# Mutations at the interface of a minibinder and a YdhG-like protein

The surface covered by the binder on its target, a YdhG-like domain-containing protein from Actinomycetes, consisted mainly of strands and neighbouring loops. It offered a hydrophobic patch built around two tryptophans and a methionine, next to a polar region of histidines, lysines and accessible backbone groups. All structures and changes in binding described here were predicted by computation, and none was observed experimentally.

Target sequence: MTAAAKPATIDEYIARLDEPAAARMRELRAVARETVPEADEAMKWGAPAFVHPRGTILFVCSAHRRHANVTFTPSTREAFAEELAAFETGKGSVKLPYVAPVPVPLLRRMITHRLREFEDEGVNWM

Starting sequence of the 81-residue minibinder: SEEELERYLLEELRENFGPDITVEIVRRLVFEFVVKNLPGVSEEEISRMSLAEQYEAFERVEEEEGMADFMLFAQQELEAQ

Predicted starting complex, target first:
């Protein structure tokens, strides 16, 4: 993908999406803003990212054909393995199918865990 | 195209992991990410694919897993050796 084809902001990224992906990404952005209002918004690897003021990525949200991904550190994703048993997951990611509701309380706890592991234990995203 | 994707991955991996990342390392990471994540296809079957076919498989896997997971995977693989 060339630089001219990539969105430069989360607003541009969302504007290029069809529904239901656009609504899902707006919903995830709202959860991020409510849970970590101090996070900076950025684009990483072509996807929305929420970045701690001290520079580490807290998590990345991306839209895919049938689902959105929320991608944390592997340590954060693994900490919620039991609660994520009903979800498809990757190394750091959880897949959120557009046909199912976003598990907002769970996501808030995962985001808070990721924040604490960085601030308390110094775990960087990479 | 595969050439555009390879250049993109090389640039992103160098930005994140340093200038010593080579095209050969990119190709290895692409191969291994596909092996890990492409359901129903063995490592041997993937090794017999052409480079173009492996990049096509990577795009399919990346469509499900996301670039962020690939970058986490790459970090782990580079740290292991």
């Amino acid at each position: 993908m060339t630089a001219a084809a990539k969105p430069a902001t989360i607003d541009e990224y969302i504007a290029r999406l069809d529904e239901p992906a656009a609504a899902r990404m707006r919903e995830l952005r709202a959860v991020a803003r409510e849970t970590v209002p101090e996070a900076d918004e950025a684009m990483k690897w072509g996807a929305p990212a929420f970045v701690h003021p001290r520079g580490t990525i807290l998590f990345v949200c991306s839209a895919h054909r049938r689902h959105a991904n929320v991608t944390f550190t592997p340590s954060t994703r693994e900490a919620f393995a039991e609660e994520l048993a009903a979800f498809e997951t990757g190394k750091g990611s959880v897949k959120l199918p557009y046909v199912a509701p976003v598990p907002v309380p769970l996501l808030r706890r995962m985001i808070t865990h990721r924040l604490r592991e960085f601030e308390d234990e110094g775990v960087n995203w990479m | 195209s595969e050439e555009e994707l390879e250049r993109y991955l090389l640039e992103e991996l160098r930005e994140n992991f340093g200038p010593d990342i080579t095209v050969e390392i990119v190709r290895r990471l692409v191969f291994e990410f596909v092996v890990k994540n492409l359901p129903g296809v063995s490592e041997e079957e993937i090794s017999r694919m052409s480079l173009a076919e492996q990049y096509e498989a990577f795009e399919r896997v990346e469509e499900e897993e996301g670039m962020a997971d690939f970058m986490l995977f790459a970090q782990q693989e580079l740290e292991a050796q």

From its first helix, the binder placed Glu12 against the target's Trp45, and Asn16 and Phe17 against the target's Met126. Glu63, Glu64 and Glu65 of its fourth helix made backbone hydrogen bonds to the polar region, while its fifth helix reached from the hydrophobic patch to the target loop around Lys91. Each step mutated the running best, initially this design, and was compared with it.

Step 1. With L72Q+Q76I, the predicted hold of the binder on the target loosened. Binder Leu72 had rested against target Pro74, Lys91 and Trp125. Glutamine kept only Trp125 of these, although it added a hydrogen bond to the backbone of target Phe72. Binder Ile76 still lay against Lys91 but could not reproduce the hydrogen bond of Gln76. Either the reduced nonpolar packing or the missing bond may have been responsible.

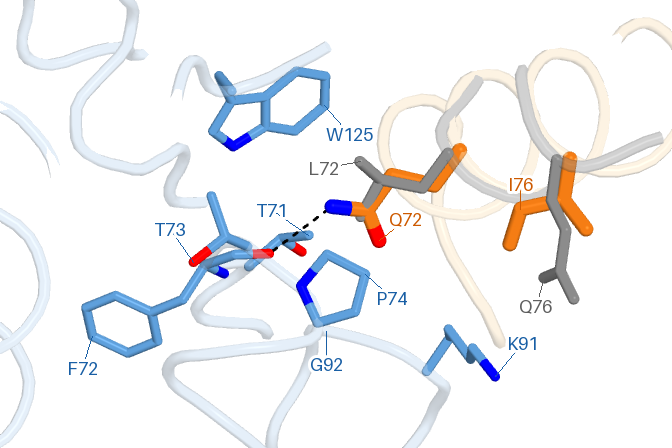
L72Q+Q76I near target Phe72, Pro74, Lys91 and Trp125, with old side chains in gray, new ones in orange and target residues in blue. Dashes in these pictures mark polar contacts in a single prediction; the description keeps to bonds found in a majority of the models.

Step 2. Summed up briefly, the prediction for E65D+A68L was far worse. Binder Glu65 had formed a salt bridge with target Lys95, and Ala68 had nestled among target Trp45, Val60, Thr71 and Trp125. The variant could not be placed reliably on the target, so its contacts were unknown. Leucine may have overfilled a space suited to a methyl group, and the shorter aspartate may have fallen short of the lysine.

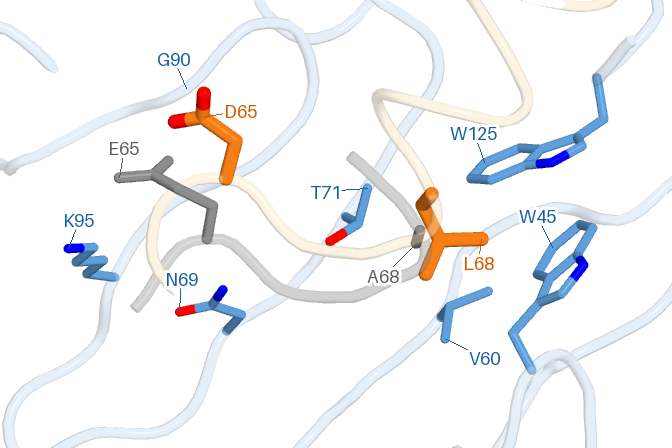
E65D+A68L with target Trp45, Val60, Thr71, Lys95 and Trp125.

Step 3. Benchmarked against the running best, the N16D+G66F variant ranked far lower for predicted binding, and its position on the target was uncertain. Binder Asn16 had leaned on target Met126, a nonpolar neighbour unlikely to favor a new charge. Gly66, in the loop between the binder's fourth and fifth helices, had only grazed target His64 and Asn69. A phenylalanine there could have crowded the interface or strained a turn that relied on glycine's flexibility.

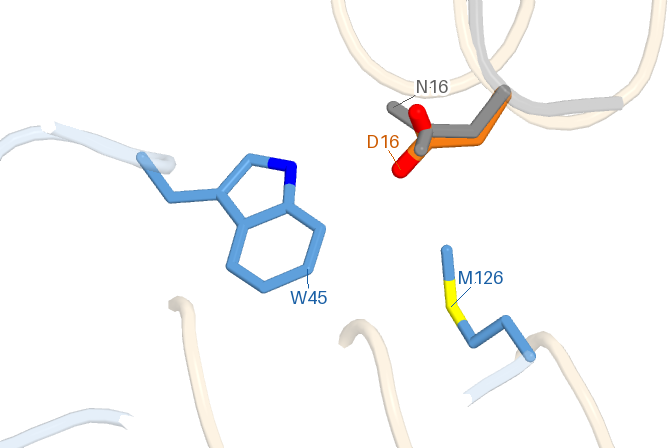
N16D, laid onto the earlier design's pose, beside target Trp45 and Met126.

Step 4. The binder carrying E65P+L72M was predicted to underperform the running best by a wide margin. No dependable model of the complex emerged. The backbone of binder Glu65 had been hydrogen-bonded to target Asn69, and proline, which is rigid and lacks an amide hydrogen, could have distorted that segment while also removing the salt bridge to target Lys95. The effect of exchanging binder Leu72 for a more flexible methionine could not be separated from this.

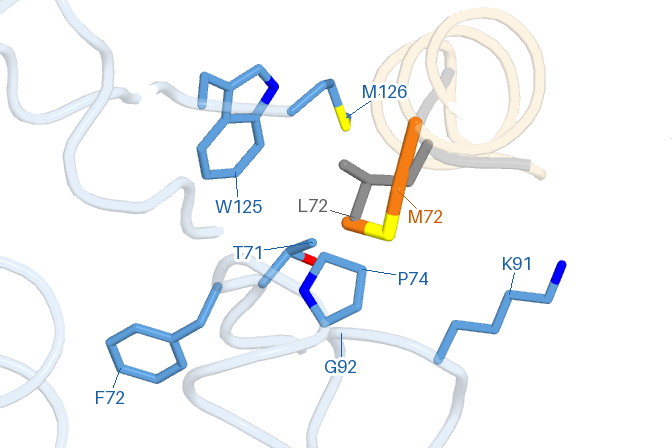
L72M among target Pro74, Lys91, Trp125 and Met126.

Step 5. With N16V+A68Y, the binder's modelled hold loosened sharply, leaving no trustworthy bound arrangement. Tyrosine plausibly demanded much more room than binder Ala68 had occupied between the target's tryptophans and its strand residues Val60 and Thr71. Valine at binder position 16 might have suited target Met126 chemically, but its own contribution was unresolved.

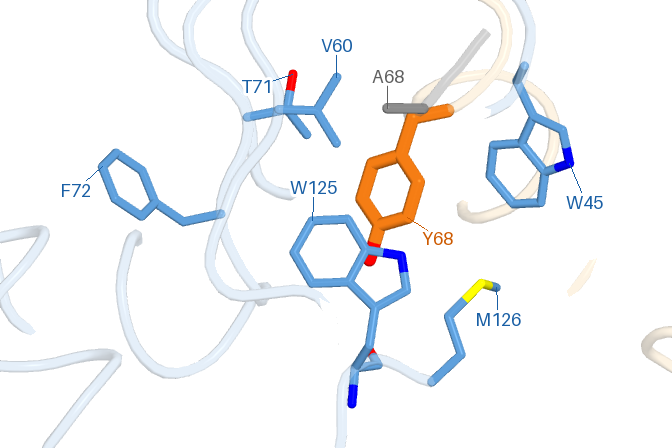
A68Y with target Trp45, Val60, Thr71 and Trp125.

Step 6. For E12S+Q75I, the computed verdict was, in short, much worse. Binder Glu12 had both lain against target Trp45 and hydrogen-bonded to it, whereas the short serine made no lasting contact with the target. Binder Ile75 met target Met126 as Gln75 had. The lost hold on Trp45 seemed the likelier cause, although contacts also lapsed elsewhere, including that of binder Asn16 with Met126.

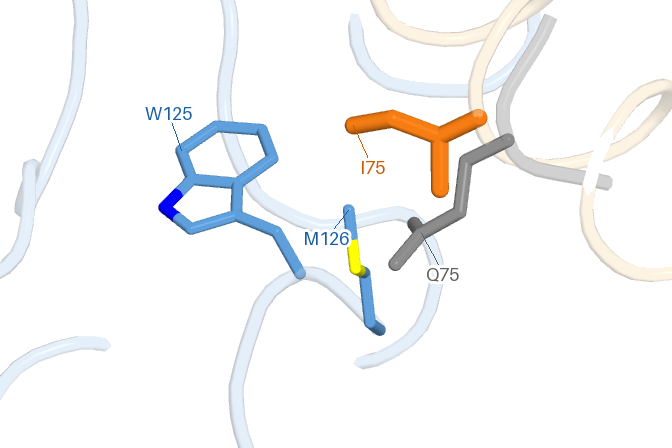
Q75I beside target Trp125 and Met126.

Step 7. Set against the running best, E12Q+M71L ranked much lower for predicted binding. Binder Gln12 only brushed target Trp45, despite being about the size of glutamate. Binder Leu71 preserved the contact of Met71 with Trp45 and also reached target Met126. Together with the previous step, this suggested a role for the carboxylate at position 12, a good acceptor for the indole NH, though neither step isolated it.

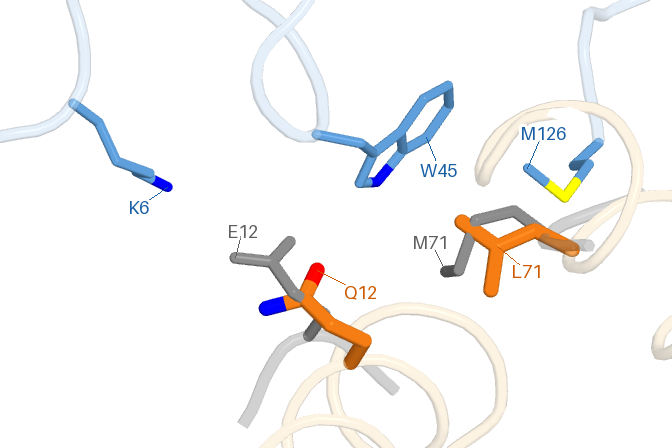
E12Q+M71L with target Lys6, Trp45 and Met126.

Step 8. Carrying Y8W+E64A, the binder underperformed the running best in modelled binding. Its Tyr8 had merely skimmed the target, while Trp8 settled against target Met1, Lys6 and Trp45, and its Glu12 no longer packed against Trp45. Binder Ala64 kept the backbone hydrogen bond to target His67 but lost that to Asn69. The larger ring may therefore have displaced a useful contact, or failed to compensate for a weaker polar attachment.

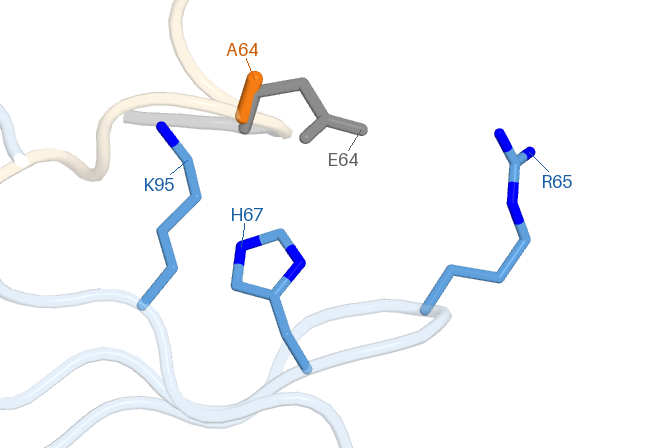
E64A near target Arg65, His67 and Lys95.

Step 9. With A68V+Q76D, the predicted grip on the target weakened greatly. Binder Val68 touched the same target residues as alanine, and Asp76 replaced a hydrogen bond to target Lys91 with a salt bridge, so the local contacts did not explain the result. Losses elsewhere, at target Asn69, Gly90 and Met126, hinted that even valine might have nudged the binder out of its seat.

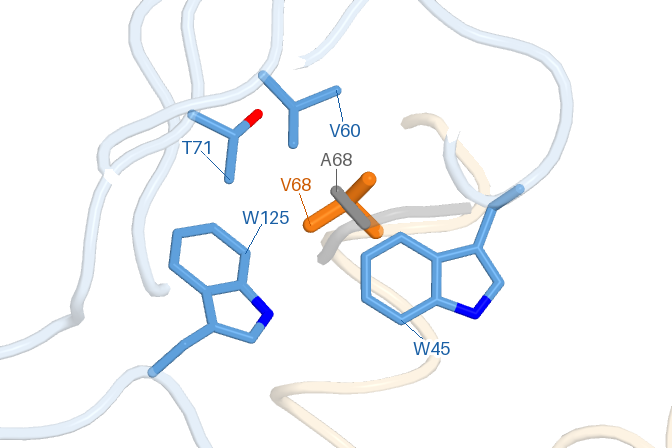
A68V among target Trp45, Val60, Thr71 and Trp125.

Step 10. In a word, the prediction for L72F+F73Q was worse. The binder's new phenylalanine retained the partners of Leu72 and added target Phe72, Thr73 and Met126, while binder position 73 remained marginal to target Lys91. However, binder Ala68 lost its packing with target Val60 and Trp125, and Glu64 its backbone bond to target Asn69. The ring may have widened its own contact at the expense of the surrounding fit.

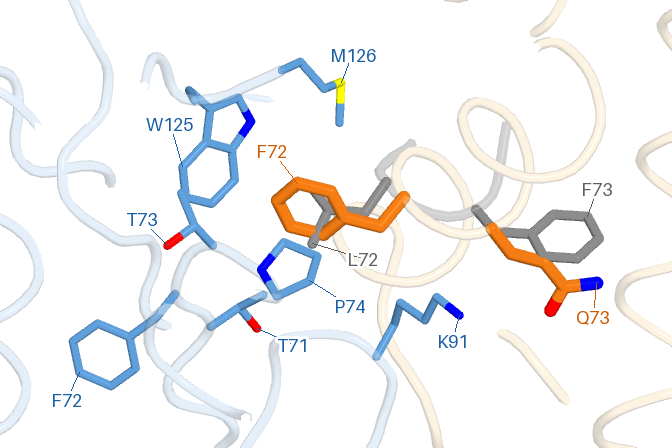
L72F+F73Q with target Phe72, Thr73, Pro74, Lys91, Trp125 and Met126.

Step 11. Benchmarked against the running best, still the starting design, E64Q+E65Y ranked higher for predicted binding. Both binder positions kept their backbone hydrogen bonds. The salt bridge from Glu65 to target Lys95 disappeared, but Gln64 now hydrogen-bonded to that lysine, and Tyr65 lay against target Gly90. Glycine leaves the backbone open to a flat ring, so the pair plausibly added packing while still giving the lysine a partner. Both mutations were carried forward.

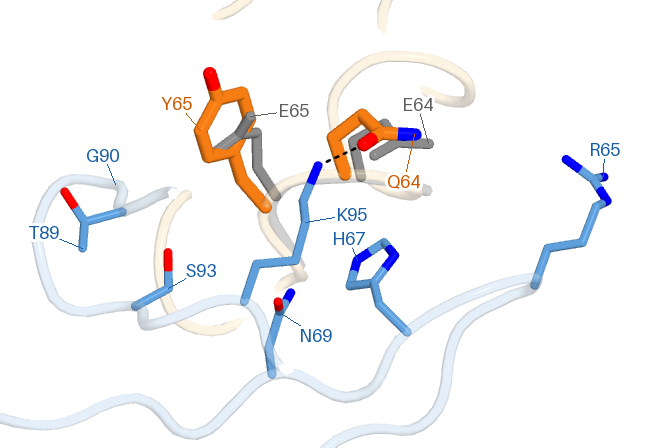
E64Q+E65Y with target His67, Asn69, Gly90 and Lys95.

Step 12. The binder bearing E63D+A68L fell far short of the new running best in computed binding, and no reliable placement was found. Binder Glu63 had engaged target His64 and Arg65 through packing and hydrogen bonds, which a shorter side chain might have altered. Suspicion fell more heavily on Leu68, since every variant that had enlarged this alanine had fared very poorly.

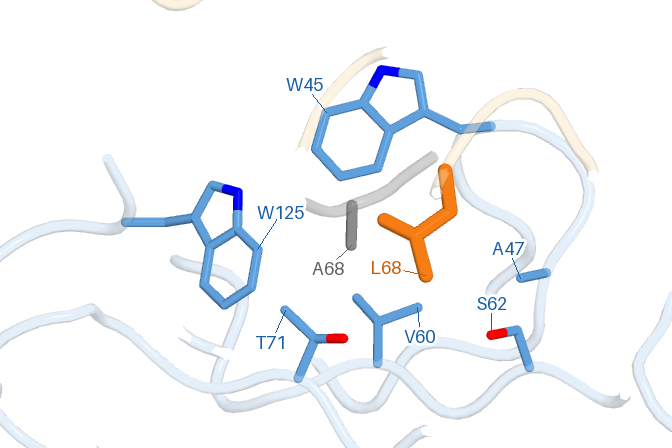
A68L among target Trp45, Ala47, Val60, Ser62, Thr71 and Trp125.

Step 13. With Y8V+E63S, the expected hold on the target slackened markedly. Binder Ser63 kept its backbone hydrogen bond to target His64, but lost the packing against His64 and Arg65 and the bond to the Arg65 backbone. Binder Val8 gave up the tyrosine's light contacts around target Trp45 and only approached target Met1. Serine probably lacked the reach and charge to engage the Arg65 loop, although valine, a poorer helix former, may have contributed.

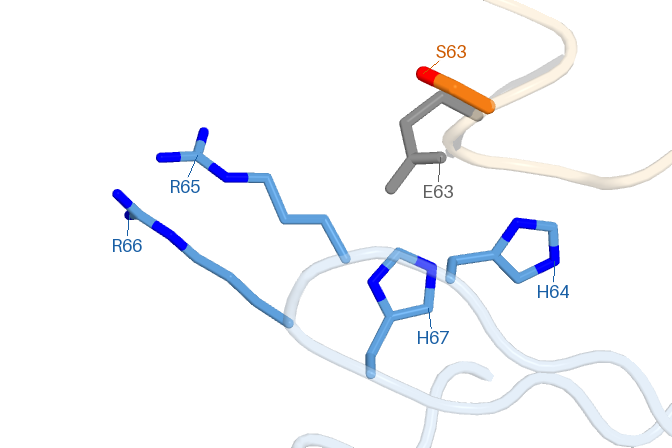
E63S beside target His64, Arg65, Arg66 and His67.

Step 14. Put briefly, S1V+M71W was predicted to be far worse, with no credible bound structure. Ser1, at the binder's amino terminus, had made no persistent contact with the target, whereas binder Met71 had lain directly against target Trp45. The more likely explanation was that a rigid, bulky indole could not fit where the pliable methionine had.

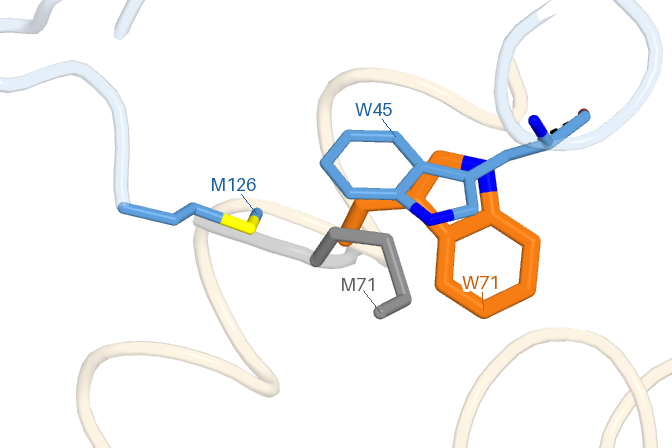
M71W next to target Trp45 and Met126.

Step 15. Compared with the running best, the N16T+L72I variant ranked higher for modelled binding. Binder Thr16 stayed against target Met126 and formed a hydrogen bond to target Trp45, where asparagine had only packed. Binder Ile72 preserved the leucine's contacts with target Pro74, Lys91 and Trp125. Some interactions lapsed, including the hydrogen bond from binder Gln76 to Lys91. The new bond or a closer fit of isoleucine may have outweighed these losses, and both mutations joined the running best.

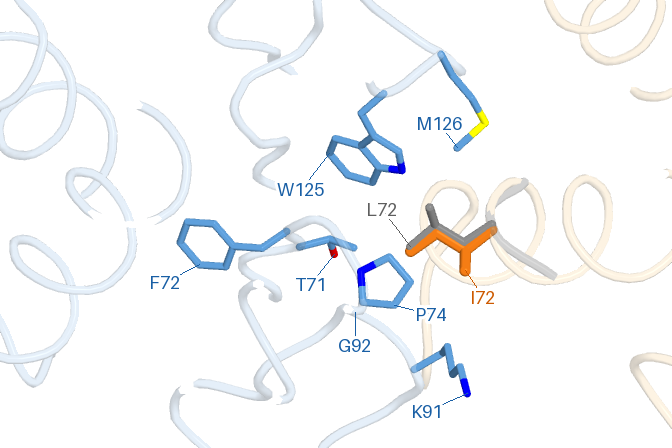
L72I among target Pro74, Lys91, Trp125 and Met126.

Step 16. The binder carrying E63D+Q76E roughly matched the running best in predicted binding and was not adopted. Binder Asp63 retained the glutamate's hydrogen bonds and its contact with target Arg65, trading packing on target His64 for a backbone bond to His67. Binder Glu76 formed a salt bridge with target Lys91, which Gln76 by then scarcely reached. Such bridges often yield little when water competes for the charges. Unless the two effects cancelled, aspartate was tolerated, which further implicated A68L in step 12.

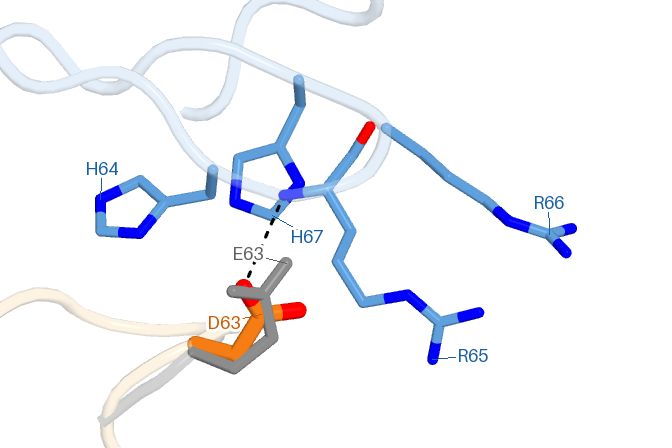
E63D beside target His64, Arg65, Arg66 and His67.

The best design overall carried N16T+E64Q+E65Y+L72I. It ranked above the starting design for predicted binding, and its interface was modelled with confidence.

Final sequence: SEEELERYLLEELRETFGPDITVEIVRRLVFEFVVKNLPGVSEEEISRMSLAEQYEAFERVEEQYGMADFMIFAQQELEAQ

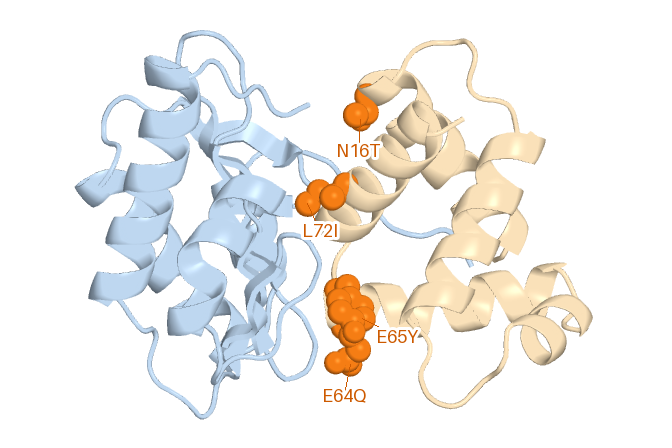
The whole final complex, with the target in pale blue, the binder in pale orange and the side chains that differ from the start as orange spheres.

Taken together, the predictions favored a binder that surrounded target Trp45 and Met126 without crowding them. In the final model, binder Glu12, Ala68 and Met71 lay against Trp45, Thr16 hydrogen-bonded to it and Tyr8 bonded to its backbone. Binder Thr16, Phe17, Met71 and Gln75 covered Met126, and Glu12 also paired with target Lys6. At binder position 72, a branched aliphatic side chain best suited the surface formed by target Pro74, Lys91 and Trp125.

On the polar side, the predictions favored an acidic residue at binder position 63 to reach the target's Arg65 backbone, and glutamine at 64 with tyrosine at 65 to meet target Lys95 and Gly90, with the backbone bonds of this segment intact. Binder Asp69, which was never varied, hydrogen-bonded to target Gly92 and Ser93. Because mutations came in pairs, preferences at single positions remained inferences. The most consistent was to avoid enlarging binder Ala68. The predictions also disfavored variants that replaced Glu12, shortened position 63 to serine, put proline or aspartate at 65, or introduced large aromatic rings at 66, 71 or 72.